# Side-chain swaps in a minibinder against a Spirochaetaceae arsenate reductase

The target was a glutaredoxin-family arsenate reductase from Spirochaetaceae.

Target sequence: MIPQIIGTKKSAAFRRCLRFCKERGITVQERDLYAQPLQPGELDTIAAGCGGMEALIDTDSKSYRQRGFAWMDYDPREELLEDPGLLRQPLVRCDRGVCLDPGEAELKKLLL

Starting binder: GVRELLGTMHGQGISLYPFFQELRKLQMLARTSPDAKKLFAEVIEEVNIFFAENPKAREEYLAELAEKKAQ

The two are predicted to dock like this:
């Protein structure tokens, strides 16, 4: 299957992952979550593959701080559906599995 | 402002829990009201600054919140 690179265009990691693929001639399916938001069932499937909804949350993100989640209770599923900026990104999906915010070495293992 | 209010409450030993209960009501209004959404974002930033400046207040609040959730 063609690998999916999922994230937001504001994310430097997302853009860097796309450039890594382009420079190596790797054909990927790019998905910008502001253009094509995750559907609830789709998010559920991704979370199951990544160890749960809380594993998908980027606690270092600007969105996390701006929503006060370090000190306010929240429902990770509900909030991830509302704000893709909370997602650890990029989310890379391929035949070999799913990875959150991979480094270059991990990305090579997944896609090459 | 919000930081001054929270500072006074903390310095007097007053629980911050009722303030955050009101903030959750504002959070709900912010889903459908642009004015409430703007106010909520401003209040959240003030609280972030307050807790950064007062880590003991943050720890005490989180402990109180956890205790209330267990009830």
């Amino acid at each position: 299957m063609i690998p999916q690179i999922i994230g937001t265009k504001k994310s430097a990691a997302f853009r860097r992952c796309l450039r890594f693929c382009k420079e190596r001639g790797i054909t990927v399916q790019e998905r910008d979550l502001y253009a094509q938001p995750l559907q609830p069932g789709e998010l559920d499937t991704i979370a199951a593959g990544c160890g749960g909804m809380e594993a998908l949350i980027d606690t270092d993100s600007k969105s996390y701080r701006q929503r006060g989640f370090a000190w306010m209770d929240y429902d990770p599923r509900e909030e991830l559906l509302e704000d893709p900026g909370l997602l650890r990104q990029p989310l890379v999906r391929c035949d070999r599995g799913v990875c959150l915010d991979p480094g270059e070495a991990e990305l090579k293992k997944l896609l090459l | 402002g919000v930081r001054e209010l929270l500072g006074t409450m903390h310095g007097q030993g007053i629980s911050l829990y009722p303030f955050f209960q009101e903030l959750r009501k504002l959070q709900m209004l912010a889903r459908t009201s642009p004015d409430a959404k703007k106010l909520f974002a401003e209040v959240i930033e003030e609280v972030n600054i307050f807790f950064a400046e007062n880590p003991k207040a943050r720890e005490e609040y989180l402990a109180e919140l956890a205790e209330k959730k267990a009830q």

All structures and outcomes described here were computed from models of the binding interface, and none was measured.

## Polar positions facing target R65 and D73

The first variant was E45->N, in binder helix 3, where the glutamate formed a salt bridge with target R65. The modelled interaction stayed about as strong as before. N45 made no lasting contact with the target, which suggested that the bridge had been worth little, as is common for charge pairs exposed to water. The starting design remained the parent.

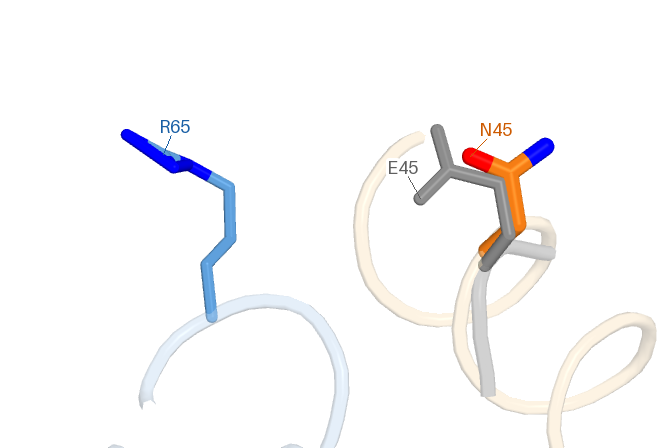
E45->N beside target R65, with the old side chain in gray, the new one in orange and target residues in blue. The close-ups each come from a single predicted structure, whose polar contacts are dashed; the text goes by what most predictions agree on, which may be fewer bonds.

R24->L replaced a helix 2 arginine that only grazed target D73. This left the predicted strength essentially unchanged. The leucine settled against target M72, a reasonable hydrophobic pairing, but one that apparently offered no net advantage over the arginine. The parent kept R24.

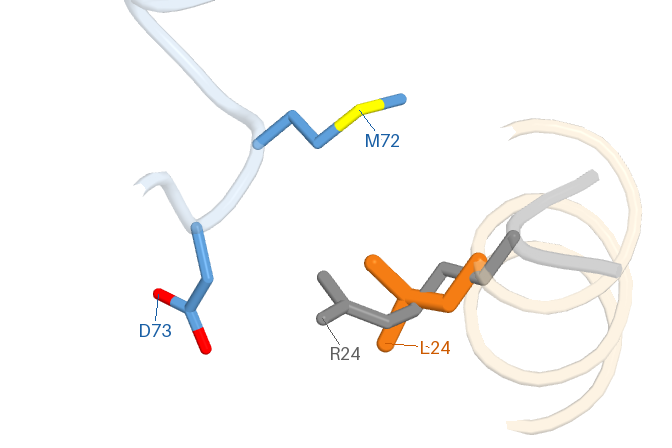
R24->L with target M72 and D73.

## Helix 4 along target W71 and D73

Binder K69 lay against target D73 and formed a salt bridge with it. With K69->R, the modelled interaction got stronger. The arginine kept the bridge, and the contacts around target W71 rearranged: binder R58 and Y61 now packed on it, and Y61 hydrogen-bonded to its backbone, while binder L23 and I44 lost touch with it.

Arginine's broad, flat guanidinium group can meet a carboxylate in a different geometry from lysine's amine. The gain may therefore have come from a better seating of helix 4 as much as from the bridge itself. This variant became the parent.

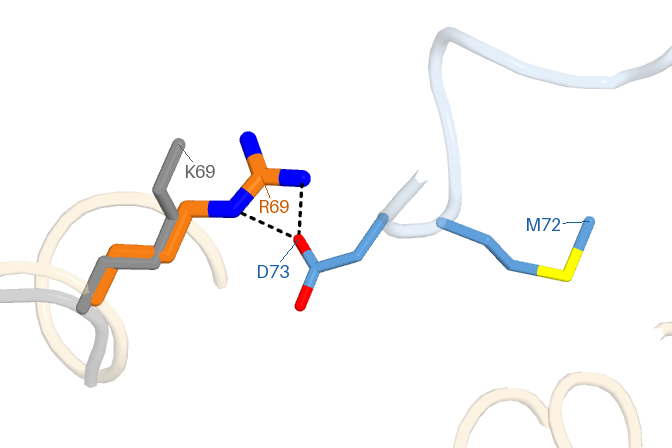
K69->R with target M72 and D73, the old binder laid onto the new pose.

Y61->R changed the binder tyrosine that now rested on target W71 and hydrogen-bonded to its backbone. The predicted interaction was neither stronger nor weaker to any clear degree. R61 did both of the same jobs, and binder K68 picked up a salt bridge with target D73. Tyrosine and arginine each offer a flat surface and a hydrogen-bond donor at long reach, which probably made them interchangeable here. The parent was left as it was.

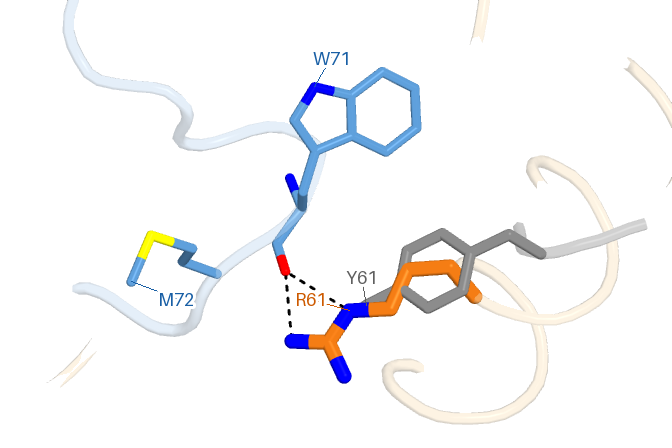
Y61->R with target W71 and M72.

## The surface from target Q66 to M72

In the parent, I44 of helix 3 packed against target Q66 and G68. The swap I44->M strengthened the modelled interaction. Methionine held both contacts and also reached target M72. Nearby, binder Q27 gained a hydrogen bond to the backbone of target R67, although binder R31 came close to the like charge of that arginine.

Because glycine has no side chain, G68 leaves room for a partner to lie close to the target backbone. A longer, unbranched, nonpolar side chain probably filled this space better than isoleucine had. M44 was carried forward in the new parent.

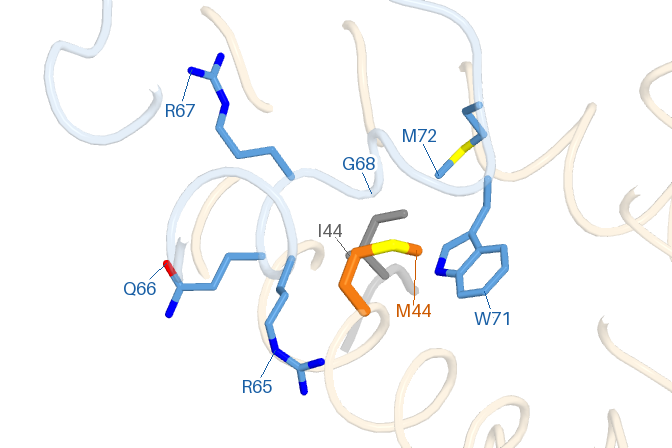
I44->M with target R65, Q66, R67, G68, W71 and M72.

The next variant was L23->Y + F51->L + Y61->T. Binder L23 had rested on target M72, F51 and Y61 had both packed on target W71, and Y61 also bonded to that residue's backbone. The predicted interaction became far weaker. No reliable pose emerged, so there were no new contacts to read.

Shrinking two aromatic neighbours of W71 may have uncovered the tryptophan, and a tyrosine at 23 may have crowded M72. With the swaps made together, none could be blamed individually, and all were dropped.

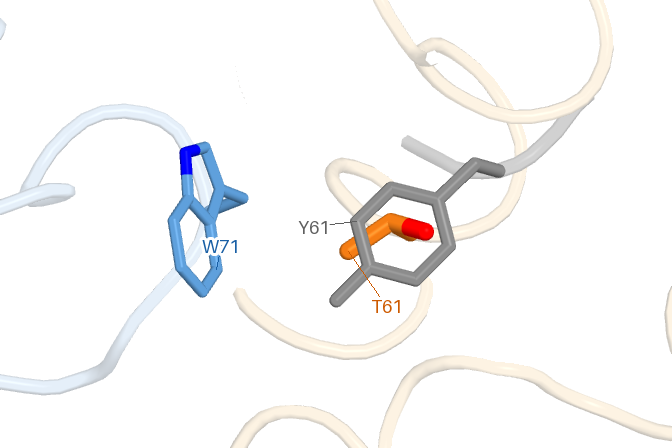
Y61->T with target W71.

R24->Q revisited binder position 24, where the arginine by now packed on target M72 and D73 and hydrogen-bonded to the D73 backbone. The result was a weaker modelled interaction. Glutamine retained the backbone bond and the M72 contact, but no longer packed on D73. Binder L65 gained a contact with target W71, while binder Q27 and M44 both came away from M72. Looser packing around that methionine was a plausible cause in this parent, which kept its arginine.

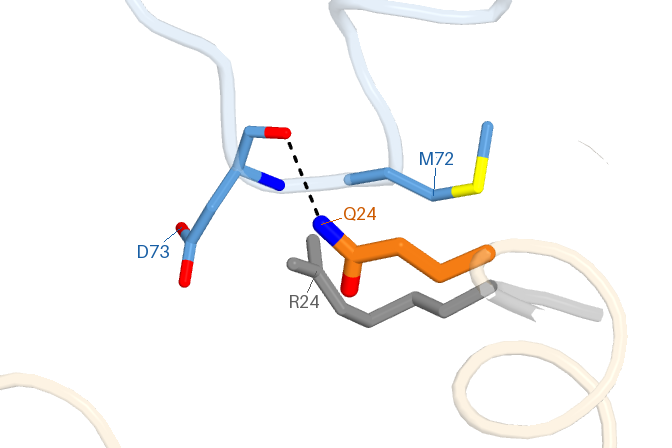
R24->Q with target M72 and D73.

N48->L + F51->Y + L65->A altered three binder neighbours of target W71. N48 had hydrogen-bonded to W71 and to the backbone of target R65, and also packed on R65. F51 had packed on W71, and L65 had only brushed it. Predicted binding weakened sharply, and the binder shifted on the target.

L48 packed on W71 without the asparagine's hydrogen bonds, Y51 packed on W71 and bonded to its backbone, and A65 met target D73. Binder R24, R31 and M44 found new contacts too, but binder F20 left W71, Q27 left M72, and R31 lost a salt bridge with target E78. The missing polar anchor at 48 may have let the binder slide, though this variant could not separate that from the other swaps. It was discarded.

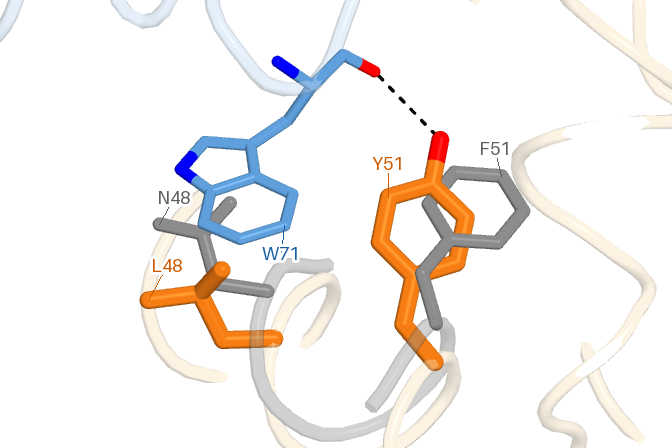
N48->L + F51->Y with target W71, the old binder laid onto the new pose.

Binder Q27 hydrogen-bonded to the backbone of target R67 and packed on target M72. After Q27->Y, the modelled interaction held roughly level. The tyrosine gave up those contacts, lying instead against target R67, F69 and E79 and hydrogen-bonding to E79. Binder L65 and R69 gained contacts and R31 moved away from R67, but binder M44 lost its packing on target Q66 and M72. Gains and losses seemed to cancel, and Q27 stayed.

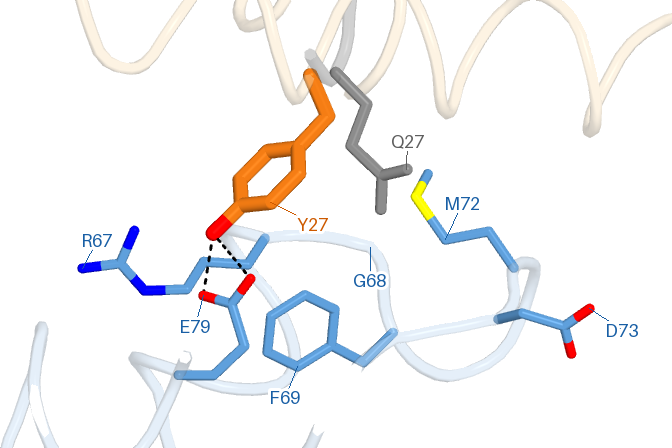
Q27->Y with target R67, G68, F69, M72, D73 and E79.

## Contacts on either side of target W71

R69->W put a large aromatic ring in place of the binder arginine that paired with target D73. The modelled interaction got weaker. Tryptophan packed on D73 but could not form a salt bridge, and the easing of the like-charge approach between binder R31 and target R67 did not compensate. This aspartate appeared to favor a positive partner over added bulk, so R69 was retained.

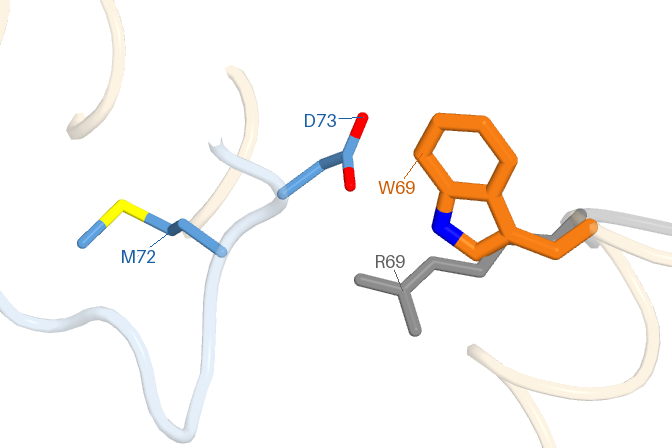
R69->W with target M72 and D73.

M44->Q exchanged the binder methionine, which packed on target Q66, G68 and M72, for a polar side chain of similar length. A large drop in predicted strength followed. Q44 only skimmed the target from R65 to G68. Binder N48 lost its bond to the R65 backbone, and binder R31 lost a salt bridge with target E82. New contacts from binder Y17, R24 and L65 did not make up the difference.

Across isoleucine, methionine and glutamine, the likeliest reading was that position 44 needed nonpolar character as well as reach. An amide is costly to pull out of water unless it finds hydrogen-bond partners. The parent kept M44.

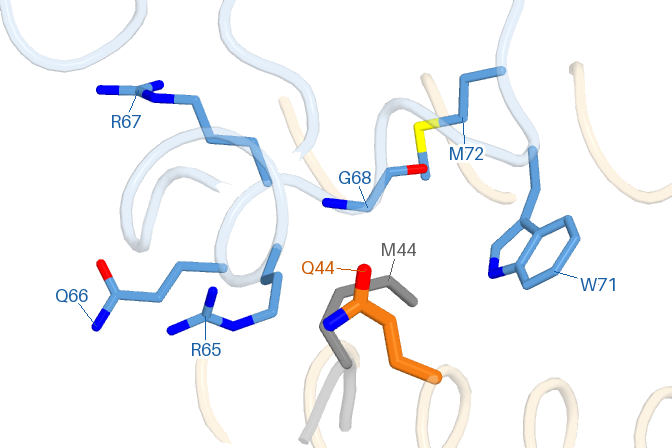
M44->Q with target R65, Q66, R67, G68, W71 and M72.

N48->Q added a methylene to the binder side chain that packed on target R65 and hydrogen-bonded to both the R65 backbone and target W71. In the model, the interaction weakened. Q48 lost those bonds and made only glancing contact with either residue. Binder Y17, R24 and L65 again gained contacts, while binder Q27 left target M72 and R31 lost its bridge to target E82. Since the amide itself was unchanged, the extra length had probably carried it out of bonding position. The swap was not kept.

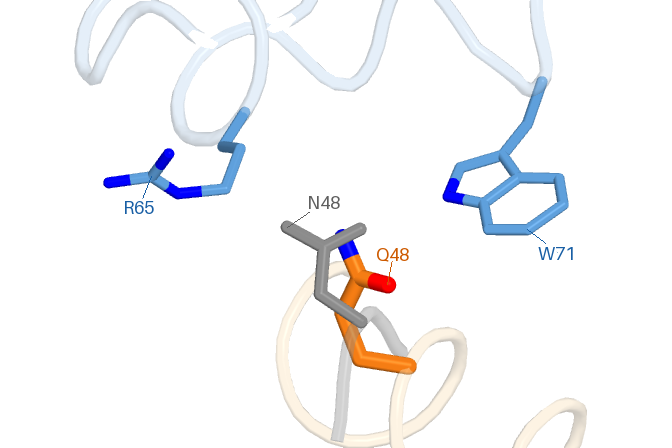
N48->Q with target R65 and W71.

In F20->L + L62->F + R69->K, the first two swaps changed binder residues that packed on target W71, and the third changed the partner of target D73. This variant was predicted to bind more weakly than the parent. L20 no longer packed on W71 and only grazed target M72, whereas F62 still packed on W71 and K69 still bridged to D73.

The missing ring at 20 was one likely cause. Lysine at 69 had also done less well than arginine earlier, so the loss may have been shared. The parent was unchanged.

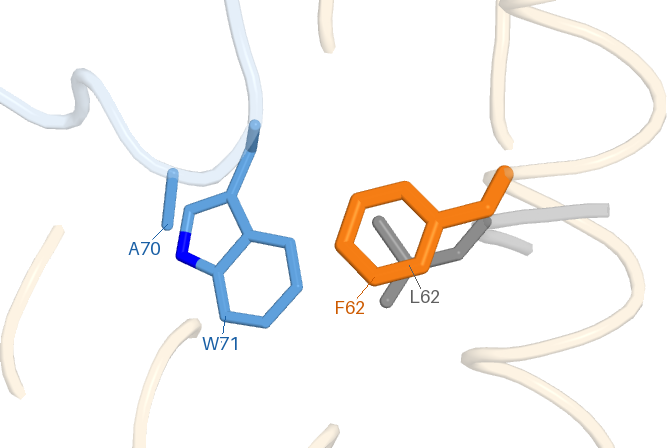
L62->F with target A70 and W71.

## Helix 2 facing target R67, M72 and D73

L23->R + R24->Q + A30->Q fell entirely within binder helix 2. L23 had packed on target M72, R24 had packed on M72 and D73 and bonded to the D73 backbone, and A30 had made no stable contact. Together, the swaps made the modelled interaction stronger.

R23 made only slight contact with M72, but Q24 preserved the arginine's contacts, and Q30 reached far enough to pack on target R67. Binder Q27 added a hydrogen bond to the R67 side chain, while binder R31 lost its bridge to target E82. Closer engagement of R67 by neutral polar residues may have helped, though no swap could be credited alone. R24->Q had weakened the predicted interaction by itself, so its neighbours either changed its effect or outweighed it. All three swaps passed into the new parent.

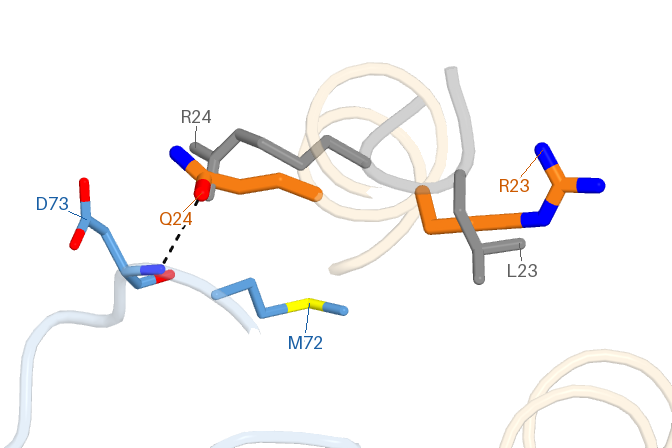
R24->Q + L23->R with target M72 and D73.

## The pocket around target W71

N48->D kept the shape of the binder asparagine that bonded to target W71 and the target R65 backbone and packed on R65, but gave it a negative charge. The predicted strength barely moved. D48 retained the hydrogen bond to W71 and lost the R65 contacts. The salt bridge from binder E45 to R65 also went, while binder L65 gained packing on W71 and binder R69 bonded to the backbone of target M72.

Set beside the glutamine result, this suggested that a short side chain able to accept a hydrogen bond from W71 mattered more than the R65 contacts. The parent kept N48.

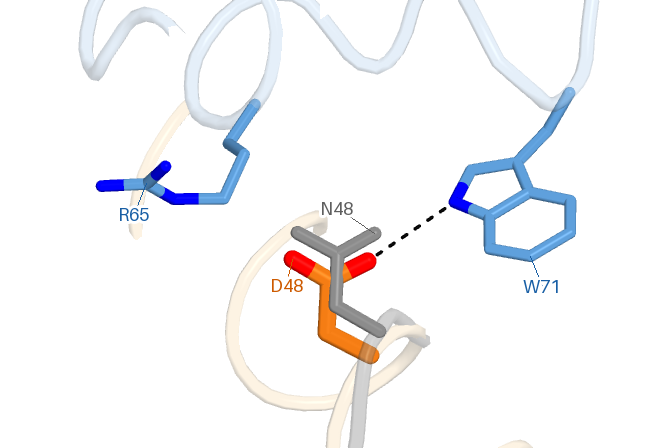
N48->D with target R65 and W71.

F20->W + A41->F + L62->W enlarged three binder residues. F20 and L62 had packed on target W71, and A41 had sat against target Q66. The modelled interaction was much weaker, and the binder could not be placed with confidence. Larger rings may have overfilled sites that were already snug, but without a pose neither that idea nor the role of each swap could be checked. The variant was set aside.

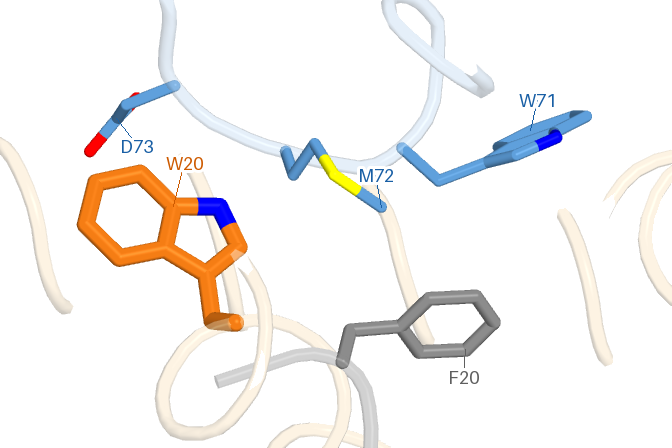
F20->W with target W71, M72 and D73, the variant laid onto the earlier design's pose.

## The resulting design and the target's preferences

The best design overall carried L23->R + R24->Q + A30->Q + I44->M + K69->R. Its interface was predicted with confidence, and its modelled interaction was far stronger than that of the starting binder.

Final binder: GVRELLGTMHGQGISLYPFFQERQKLQMLQRTSPDAKKLFAEVMEEVNIFFAENPKAREEYLAELAEKRAQ

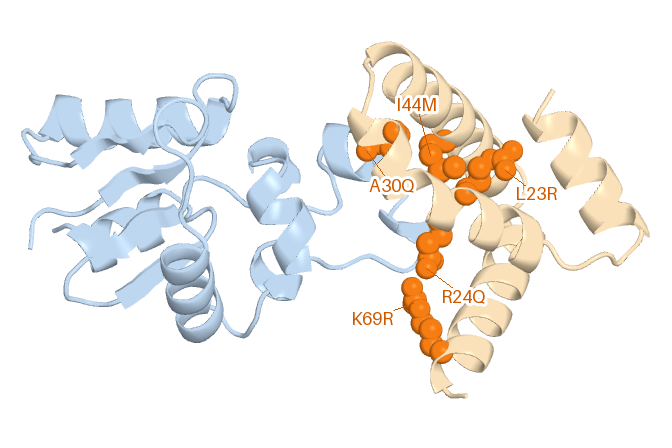
The whole final complex, with the target in pale blue, the binder in pale orange and side chains that differ from the start as orange spheres.

The predictions favored a binder built around target W71, enclosed by binder F20, V47, F51, R58, Y61 and L62, with arginine an acceptable substitute at 61. They favored a short hydrogen-bond acceptor at binder position 48, either asparagine or aspartate. At 44 they preferred methionine, long and nonpolar enough to span target Q66 to M72, and at 69 an arginine to pair with target D73. On helix 2, binder Q24 against target M72 and D73, with Q27 and Q30 against target R67, suited the model as a group alongside R23.

The salt bridge from binder E45 to target R65 appeared dispensable, and extra contacts alone did not ensure a predicted gain. The changes to avoid, on these predictions, were glutamine at binder position 44 or 48, tryptophan in place of the charge at 69, and combinations that shrank or enlarged several side chains around target W71 at once.